# Design review: a nanobody against a bacterial UBP-type domain-containing protein

The target is a bacterial UBP-type domain-containing protein: MSGCSHGATIRSVTPRTIGCEECLEEGQAWFHLRICRECGHVGCCDQSIGKHATAHFHQTGHPIIEGYDPPEGWGWCYVDEVFVELPDQTPQRGPIPRYY

The starting nanobody, numbered sequentially rather than by an antibody scheme: QVQLVESGGGVVQPGRSLRLSCAASGFTSKIYLMGWYRQAPGKQRELVARIKSDGSTTNYADSVKGRFTISRDNSKNTMYLQMNSLKPEDTAVYYCAALWGERSDHIRFYWGQGTQVTVSS

All structures and binding outcomes described here are computed predictions, not measurements.

## I107A

The first design makes I107A in the nanobody's CDR3 and ranks far lower than the start, which remains the running best. Binder Ile107 lies against Trp74, Trp76 and Phe83, a group of aromatic residues on the target's strands. With alanine there, the nanobody cannot be placed on the target with confidence. The likely cause is that a methyl group covers too little of this hydrophobic surface.

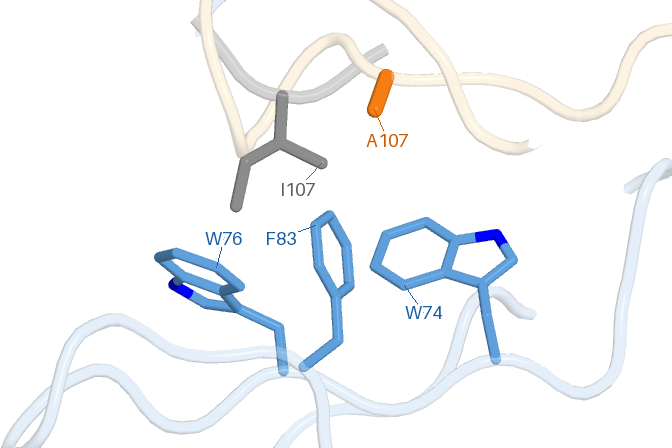
I107A beside target Trp74, Trp76 and Phe83, with the old side chain in gray, the new one in orange and target residues in blue. Each close-up shows one of several predicted models, with close polar atoms joined by dashes; the discussion ignores those that don't recur across predictions.

## G101N/E102Q

Mutating two CDR3 neighbors, G101N/E102Q, gives a design that ranks far below the running best. Binder Gly101 only grazes target Phe83, and binder Glu102 only grazes target Trp76, yet the mutant has no reliable predicted complex. Such slight contacts do not explain the drop. The loop may be sensitive to added bulk at 101 or lost charge at 102, but the pair cannot separate these effects.

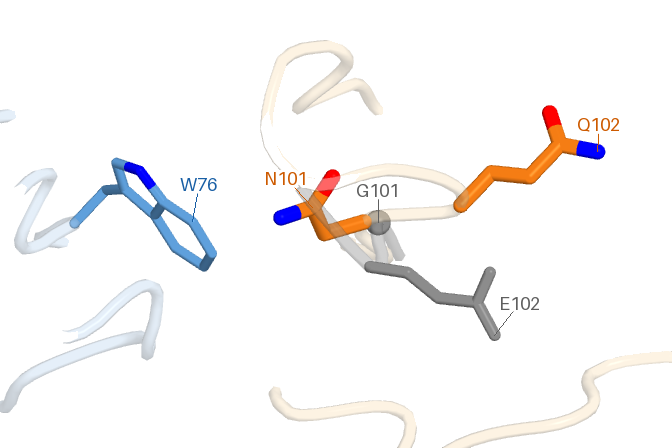
G101N/E102Q shown with target Trp76.

## S104G

S104G, also in CDR3, ranks much lower. Binder Ser104 rests against Tyr78 in a target loop, and the glycine version leaves the binding mode uncertain. Glycine removes a small polar side chain and frees the backbone, so either a lost contact or a looser CDR3 could be responsible.

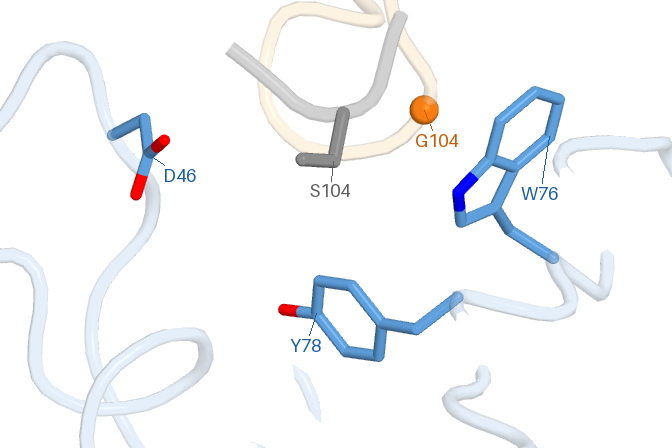
S104G with target Asp46, Trp76 and Tyr78.

## Y32L/K52H

With Y32L/K52H, spanning CDR1 and CDR2, the design ranks far lower. In the running best, binder Tyr32 leans on target Phe83 and hydrogen-bonds to target Glu85, which also forms a salt bridge with binder Lys52. The mutant's placement is unresolved. Leucine has no hydroxyl, and histidine is shorter than lysine and mostly neutral, so both polar links are probably lost, though neither mutation can be singled out.

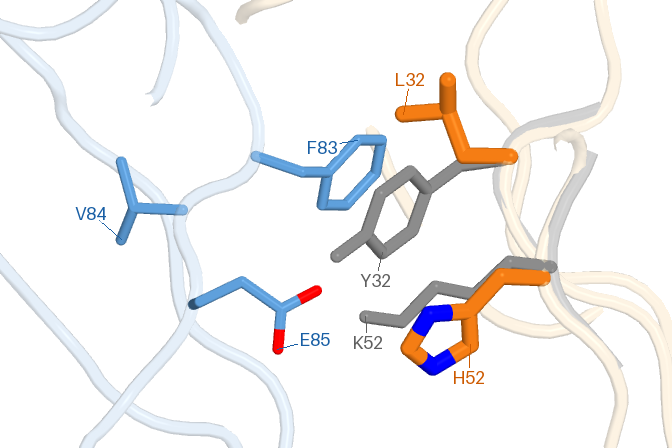
Y32L/K52H laid onto the earlier design's pose, near target Phe83, Val84 and Glu85.

## S104T

The S104T design lands far lower in the ranking. Threonine keeps the hydroxyl of binder Ser104, which touches target Tyr78, but no dependable interface is predicted for it. A hydroxyl alone is evidently insufficient. The extra methyl group may crowd the site, or the branching may change the loop's preferred shape.

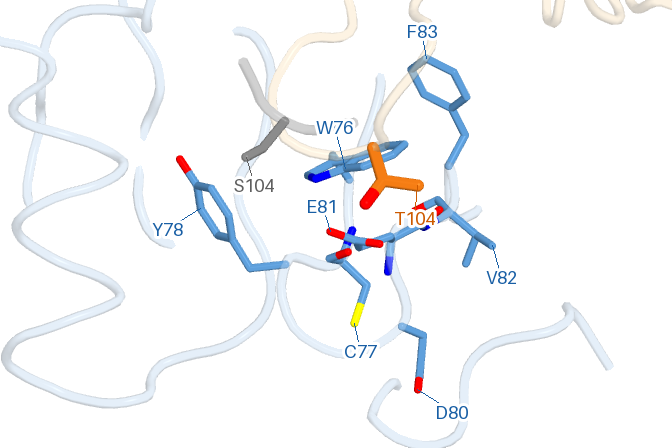
S104T on the earlier design's pose, among target residues including Trp76, Tyr78 and Glu81.

## E102R

Reversing a CDR3 charge with E102R ranks much lower than the running best. Binder Glu102 makes only glancing contact with target Trp76, and the arginine design cannot be positioned reliably, so the contacts offer no explanation. An indirect role for the glutamate, perhaps in shaping CDR3, is possible.

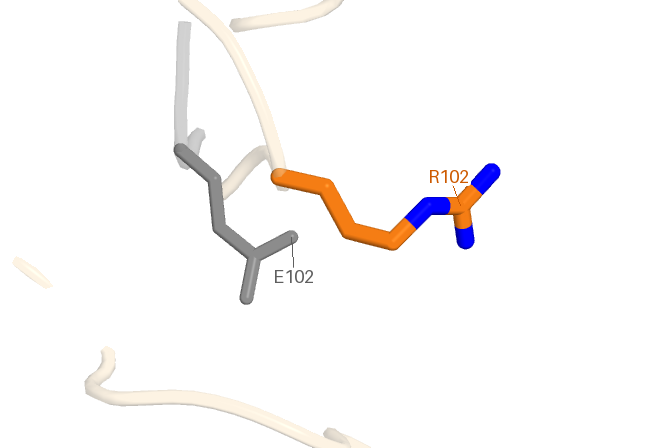
E102R, with no target residue near enough to be drawn.

## K52S/F109T

K52S/F109T, pairing a CDR2 mutation with one in CDR3, ranks far lower. Binder Lys52 supplies the salt bridge to target Glu85, while binder Phe109 sits against target Pro71 and Trp74. Serine cannot form that bridge, threonine offers much less surface than a phenyl ring, and the predicted complex becomes uncertain. Either loss, or both, could account for the result.

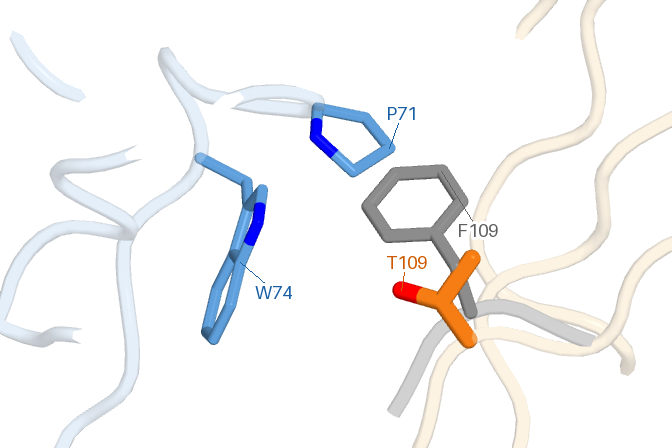
The F109T mutation on the earlier design's pose, beside target Pro71 and Trp74.

## L99F

Placing phenylalanine near the start of CDR3, L99F, sends the design far lower in rank. Binder Leu99 nestles against target Trp74 and Phe83. Another ring might seem a natural partner for them, but the prediction settles on no clear binding mode. The space probably cannot accept a larger, more rigid side chain.

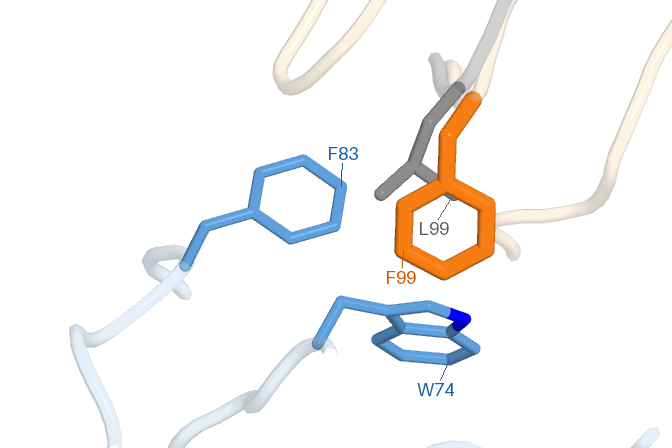
L99F overlaid on the earlier design's pose, with target Trp74 and Phe83.

## L99Y

L99Y also ranks far below the running best. The contacts of binder Leu99 with target Trp74 and Phe83 again give way to an unreliable model. Tyrosine and phenylalanine fare alike, which points to their shared bulk more than to the tyrosine hydroxyl.

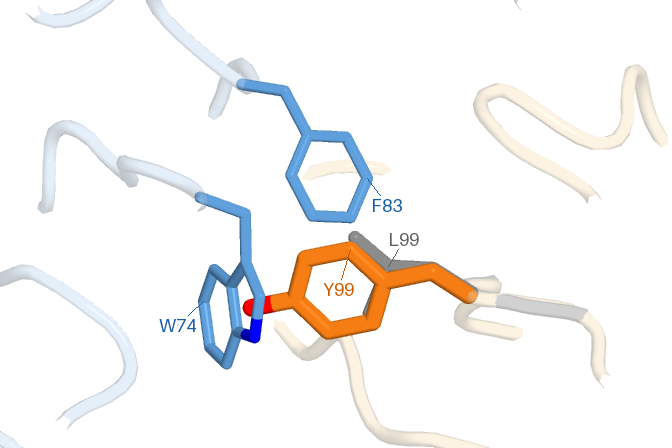
L99Y overlaid on the earlier design's pose, with target Trp74 and Phe83.

## S104E

The design carrying S104E ranks much lower. Where binder Ser104 meets target Tyr78, the glutamate has no contacts that can be trusted. It is longer than serine and brings a negative charge near target Asp80 and Glu81. Repulsion may contribute, but neutral glycine and threonine also fare badly, so a specific need for serine's size and shape is the simpler inference.

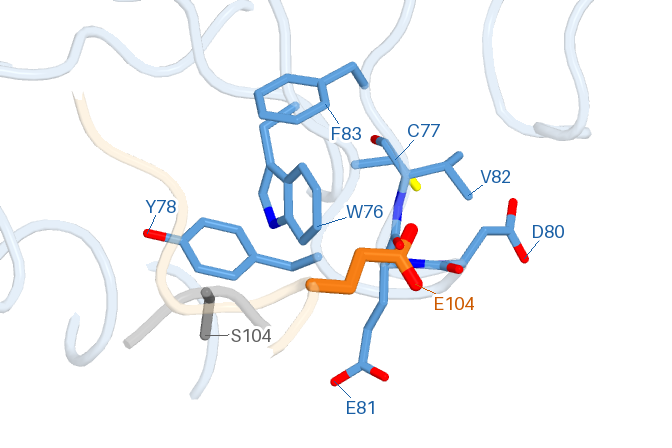
S104E on the earlier design's pose, with target residues including Tyr78, Asp80 and Glu81.

## E102L

A hydrophobic mutation in CDR3, E102L, ranks far lower. Leucine might be expected to build on the faint contact between binder Glu102 and target Trp76, but no convincing complex emerges. Glutamine (in a pair), arginine and leucine all remove the carboxylate, suggesting that it matters for a reason the interface contacts do not reveal.

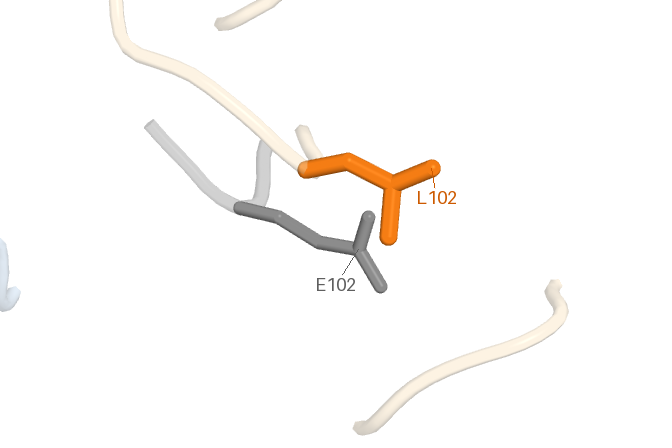
E102L, with no target residue within drawing range.

## S104L/I107A

Combined in CDR3, S104L/I107A ranks far lower than the running best. The mutations disturb both the contact of binder Ser104 with target Tyr78 and those of binder Ile107 with target Trp74, Trp76 and Phe83, and the nanobody's position becomes doubtful. Since I107A alone causes a large drop, this design says little about leucine at 104.

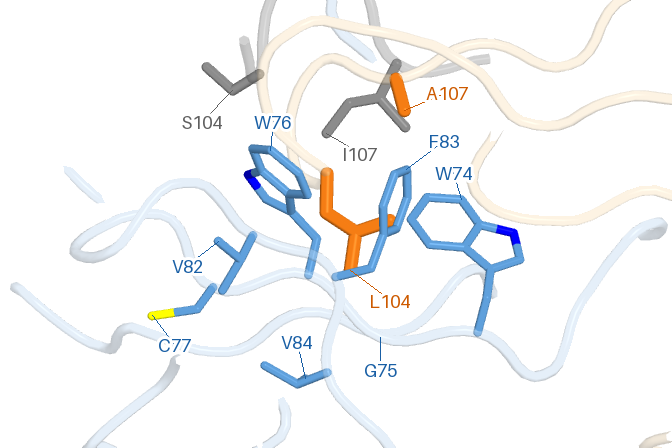
S104L/I107A on the earlier design's pose, with target residues including Trp74, Trp76 and Phe83.

## F109L

F109L places the design much lower. Binder Phe109 presents its ring to target Pro71 and Trp74, whereas the leucine version yields no well-defined interface. Proline and tryptophan both associate favorably with aromatic rings, so this site may value a flat ring more than hydrophobicity alone.

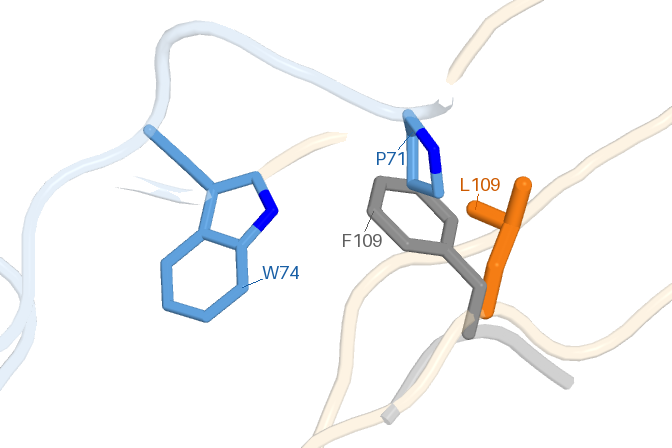
F109L next to target Pro71 and Trp74.

## Y32I

In CDR1, the single mutation Y32I ranks far lower. Isoleucine lacks both the ring that binder Tyr32 sets against target Phe83 and the hydroxyl available to target Glu85, and its own contacts cannot be assigned confidently. Binder Lys52 is intact here, so replacing the tyrosine is enough to cause a large drop.

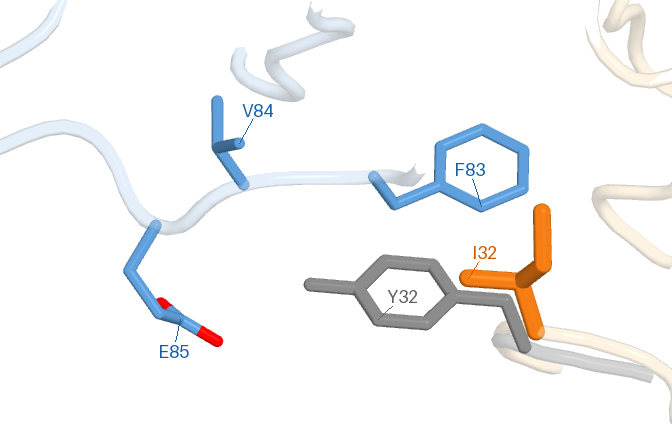
Y32I on the earlier design's pose, near target Phe83, Val84 and Glu85.

## F109M

The F109M design ranks far below the running best. Methionine is flexible and approaches phenylalanine in size, but it gives no credible replacement for the ring's contacts with target Pro71 and Trp74. Together with F109L, this supports a preference for a ring at binder position 109.

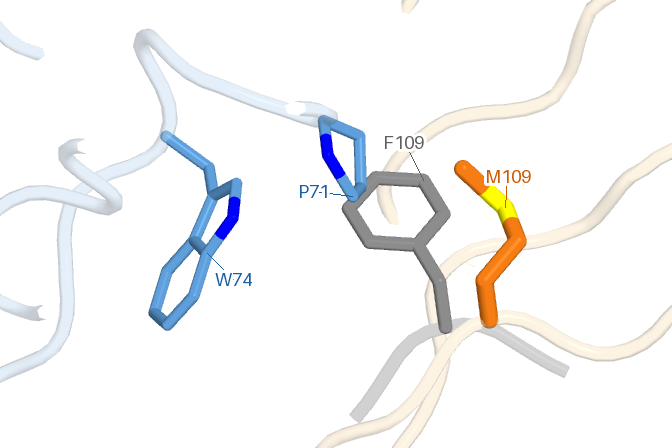
F109M next to target Pro71 and Trp74.

## Y32K

Introducing a positive charge with Y32K ranks much lower, and the starting nanobody is still the running best. Lysine could in principle trade the hydrogen bond of binder Tyr32 to target Glu85 for a salt bridge, but the model is too uncertain to show one. Leucine, isoleucine and lysine all lack the ring that meets target Phe83, which may be the more important feature.

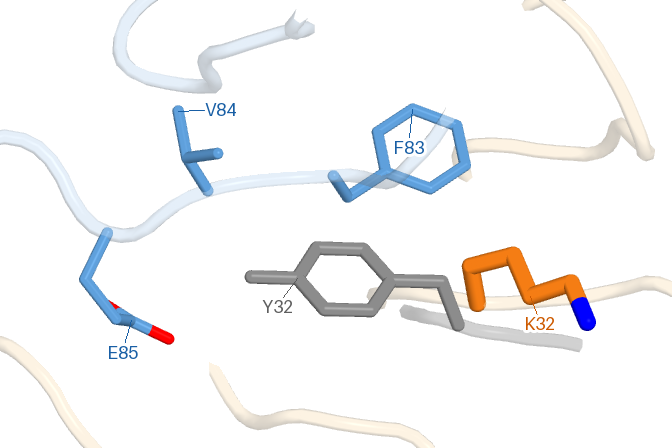
Y32K with target Phe83, Val84 and Glu85.

## L99V

L99V ranks higher and becomes the running best. Binder Val99 keeps the leucine's contacts with target Trp74 and Phe83 and adds target Pro71. Elsewhere, binder Tyr32 now reaches target Trp74, while the nanobody's framework Tyr37 gains contact with target Pro70 and a hydrogen bond to the backbone of target Glu72.

That a shorter side chain brings more contact suggests it lets the two surfaces settle closer together. This reading also fits the large drops with phenylalanine and tyrosine: the position seems to suit a compact hydrophobic residue.

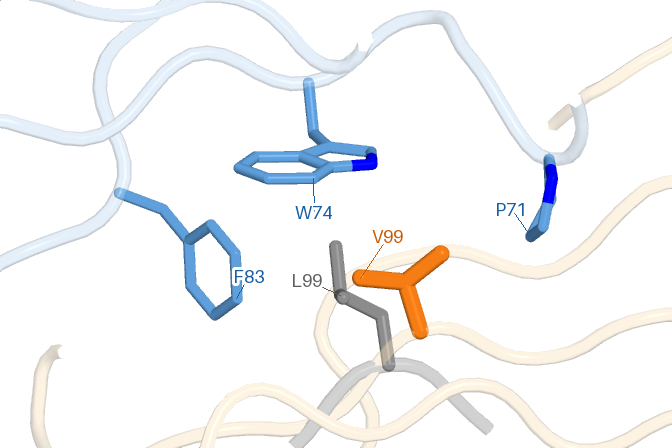
L99V among target Pro71, Trp74 and Phe83.

## F109H

Added to the L99V design, F109H ranks higher and is carried forward. In that background, binder Phe109 touches target His32, Pro71 and Trp74. Binder His109 gives up the tryptophan contact, keeps the others and forms a hydrogen bond to target His32. In CDR1, binder Leu33 also comes to rest on target Gly73.

Histidine retains the flat aromatic ring that leucine, methionine and threonine lack, and its ring nitrogens plausibly suit the polar partner here. Those other residues were tried before L99V, however, so the comparison is imperfect.

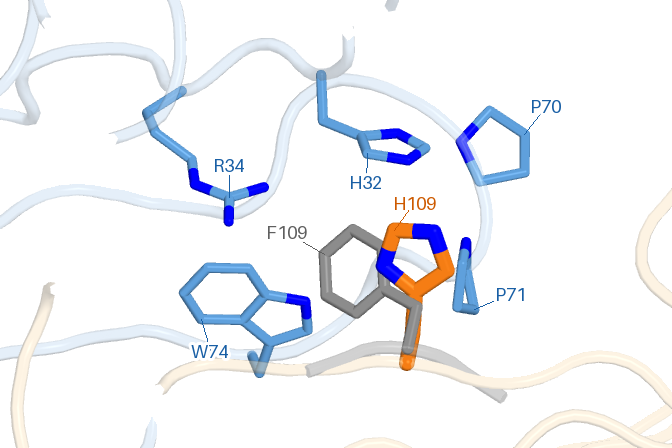
F109H with target His32, Arg34, Pro70, Pro71 and Trp74.

## G101A/D105N

Built on L99V/F109H, the G101A/D105N design ranks higher and takes over as the running best. Binder Gly101 only skims target Trp76 and Phe83, whereas Ala101 sits against both. Binder Asp105 touches target Asp46 and makes a backbone hydrogen bond with it. Its replacement, Asn105, instead hydrogen-bonds to target Trp76 and lies against that residue and target Tyr78.

Neighboring contacts shift too. Binder Ser104 leaves target Trp76 and Tyr78 for a hydrogen bond to target Glu81, and binder Ile107 gains a backbone hydrogen bond with target Arg34. The alanine methyl may fill a small gap unsuited to the larger asparagine tried at 101, and a neutral amide at 105 may be easier to accommodate near the target's acidic residues. Neither mutation is tested alone, so the gain belongs to the pair.

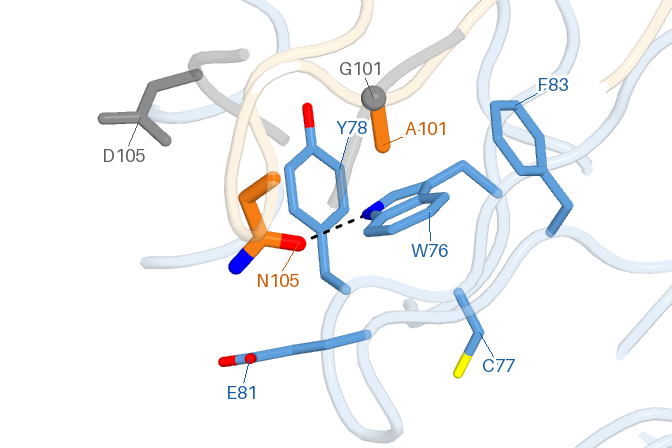
G101A/D105N with the old binder laid onto the new pose, near target Trp76, Tyr78, Glu81 and Phe83.

## The final design: L99V/G101A/D105N/F109H

The best design overall carries L99V/G101A/D105N/F109H, all in CDR3. It ranks far higher than the start, and its interface is predicted with confidence.

Its sequence is: QVQLVESGGGVVQPGRSLRLSCAASGFTSKIYLMGWYRQAPGKQRELVARIKSDGSTTNYADSVKGRFTISRDNSKNTMYLQMNSLKPEDTAVYYCAAVWAERSNHIRHYWGQGTQVTVSS

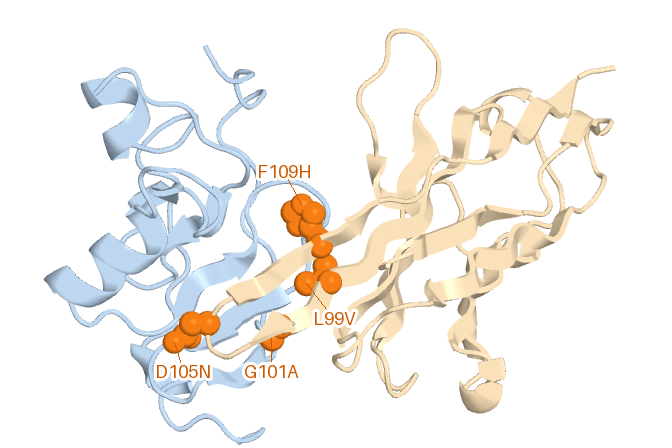
The whole final complex, with the target in pale blue, the nanobody in pale orange and the side chains of L99V/G101A/D105N/F109H as orange spheres.

## What this target wants from a binder

The predictions favor closely fitted hydrophobic cover for target Trp74, Trp76 and Phe83. On the binder, that means a compact valine at 99, a full-sized isoleucine at 107 and the tyrosine ring at 32, with Ala101 and Asn105 supported as a pair. Beside this patch, binder position 109 appears to need an aromatic ring, preferably a histidine that can hydrogen-bond to target His32. Binder Tyr37, Ala97, Val99 and Trp111 join it around target Pro71.

Polar contacts complete the modelled interface. Binder Arg50 forms a salt bridge with target Glu72, binder Lys52 forms one with target Glu85, and binder Ser104 hydrogen-bonds to target Glu81. The case for the two basic residues rests mainly on these contacts, since Arg50 is never mutated and Lys52 changes only alongside other positions.

On the binder, the predictions argue against large rings at 99, alanine at 107, non-aromatic side chains at 32 or 109, and replacing Ser104 or Glu102, even though the glutamate hardly meets the target. All of those drops come from the starting background, and the final design's tolerance is untested. The mutations favored for predicted binding are modest ones that keep roughly the same shape while adjusting size or hydrogen bonding.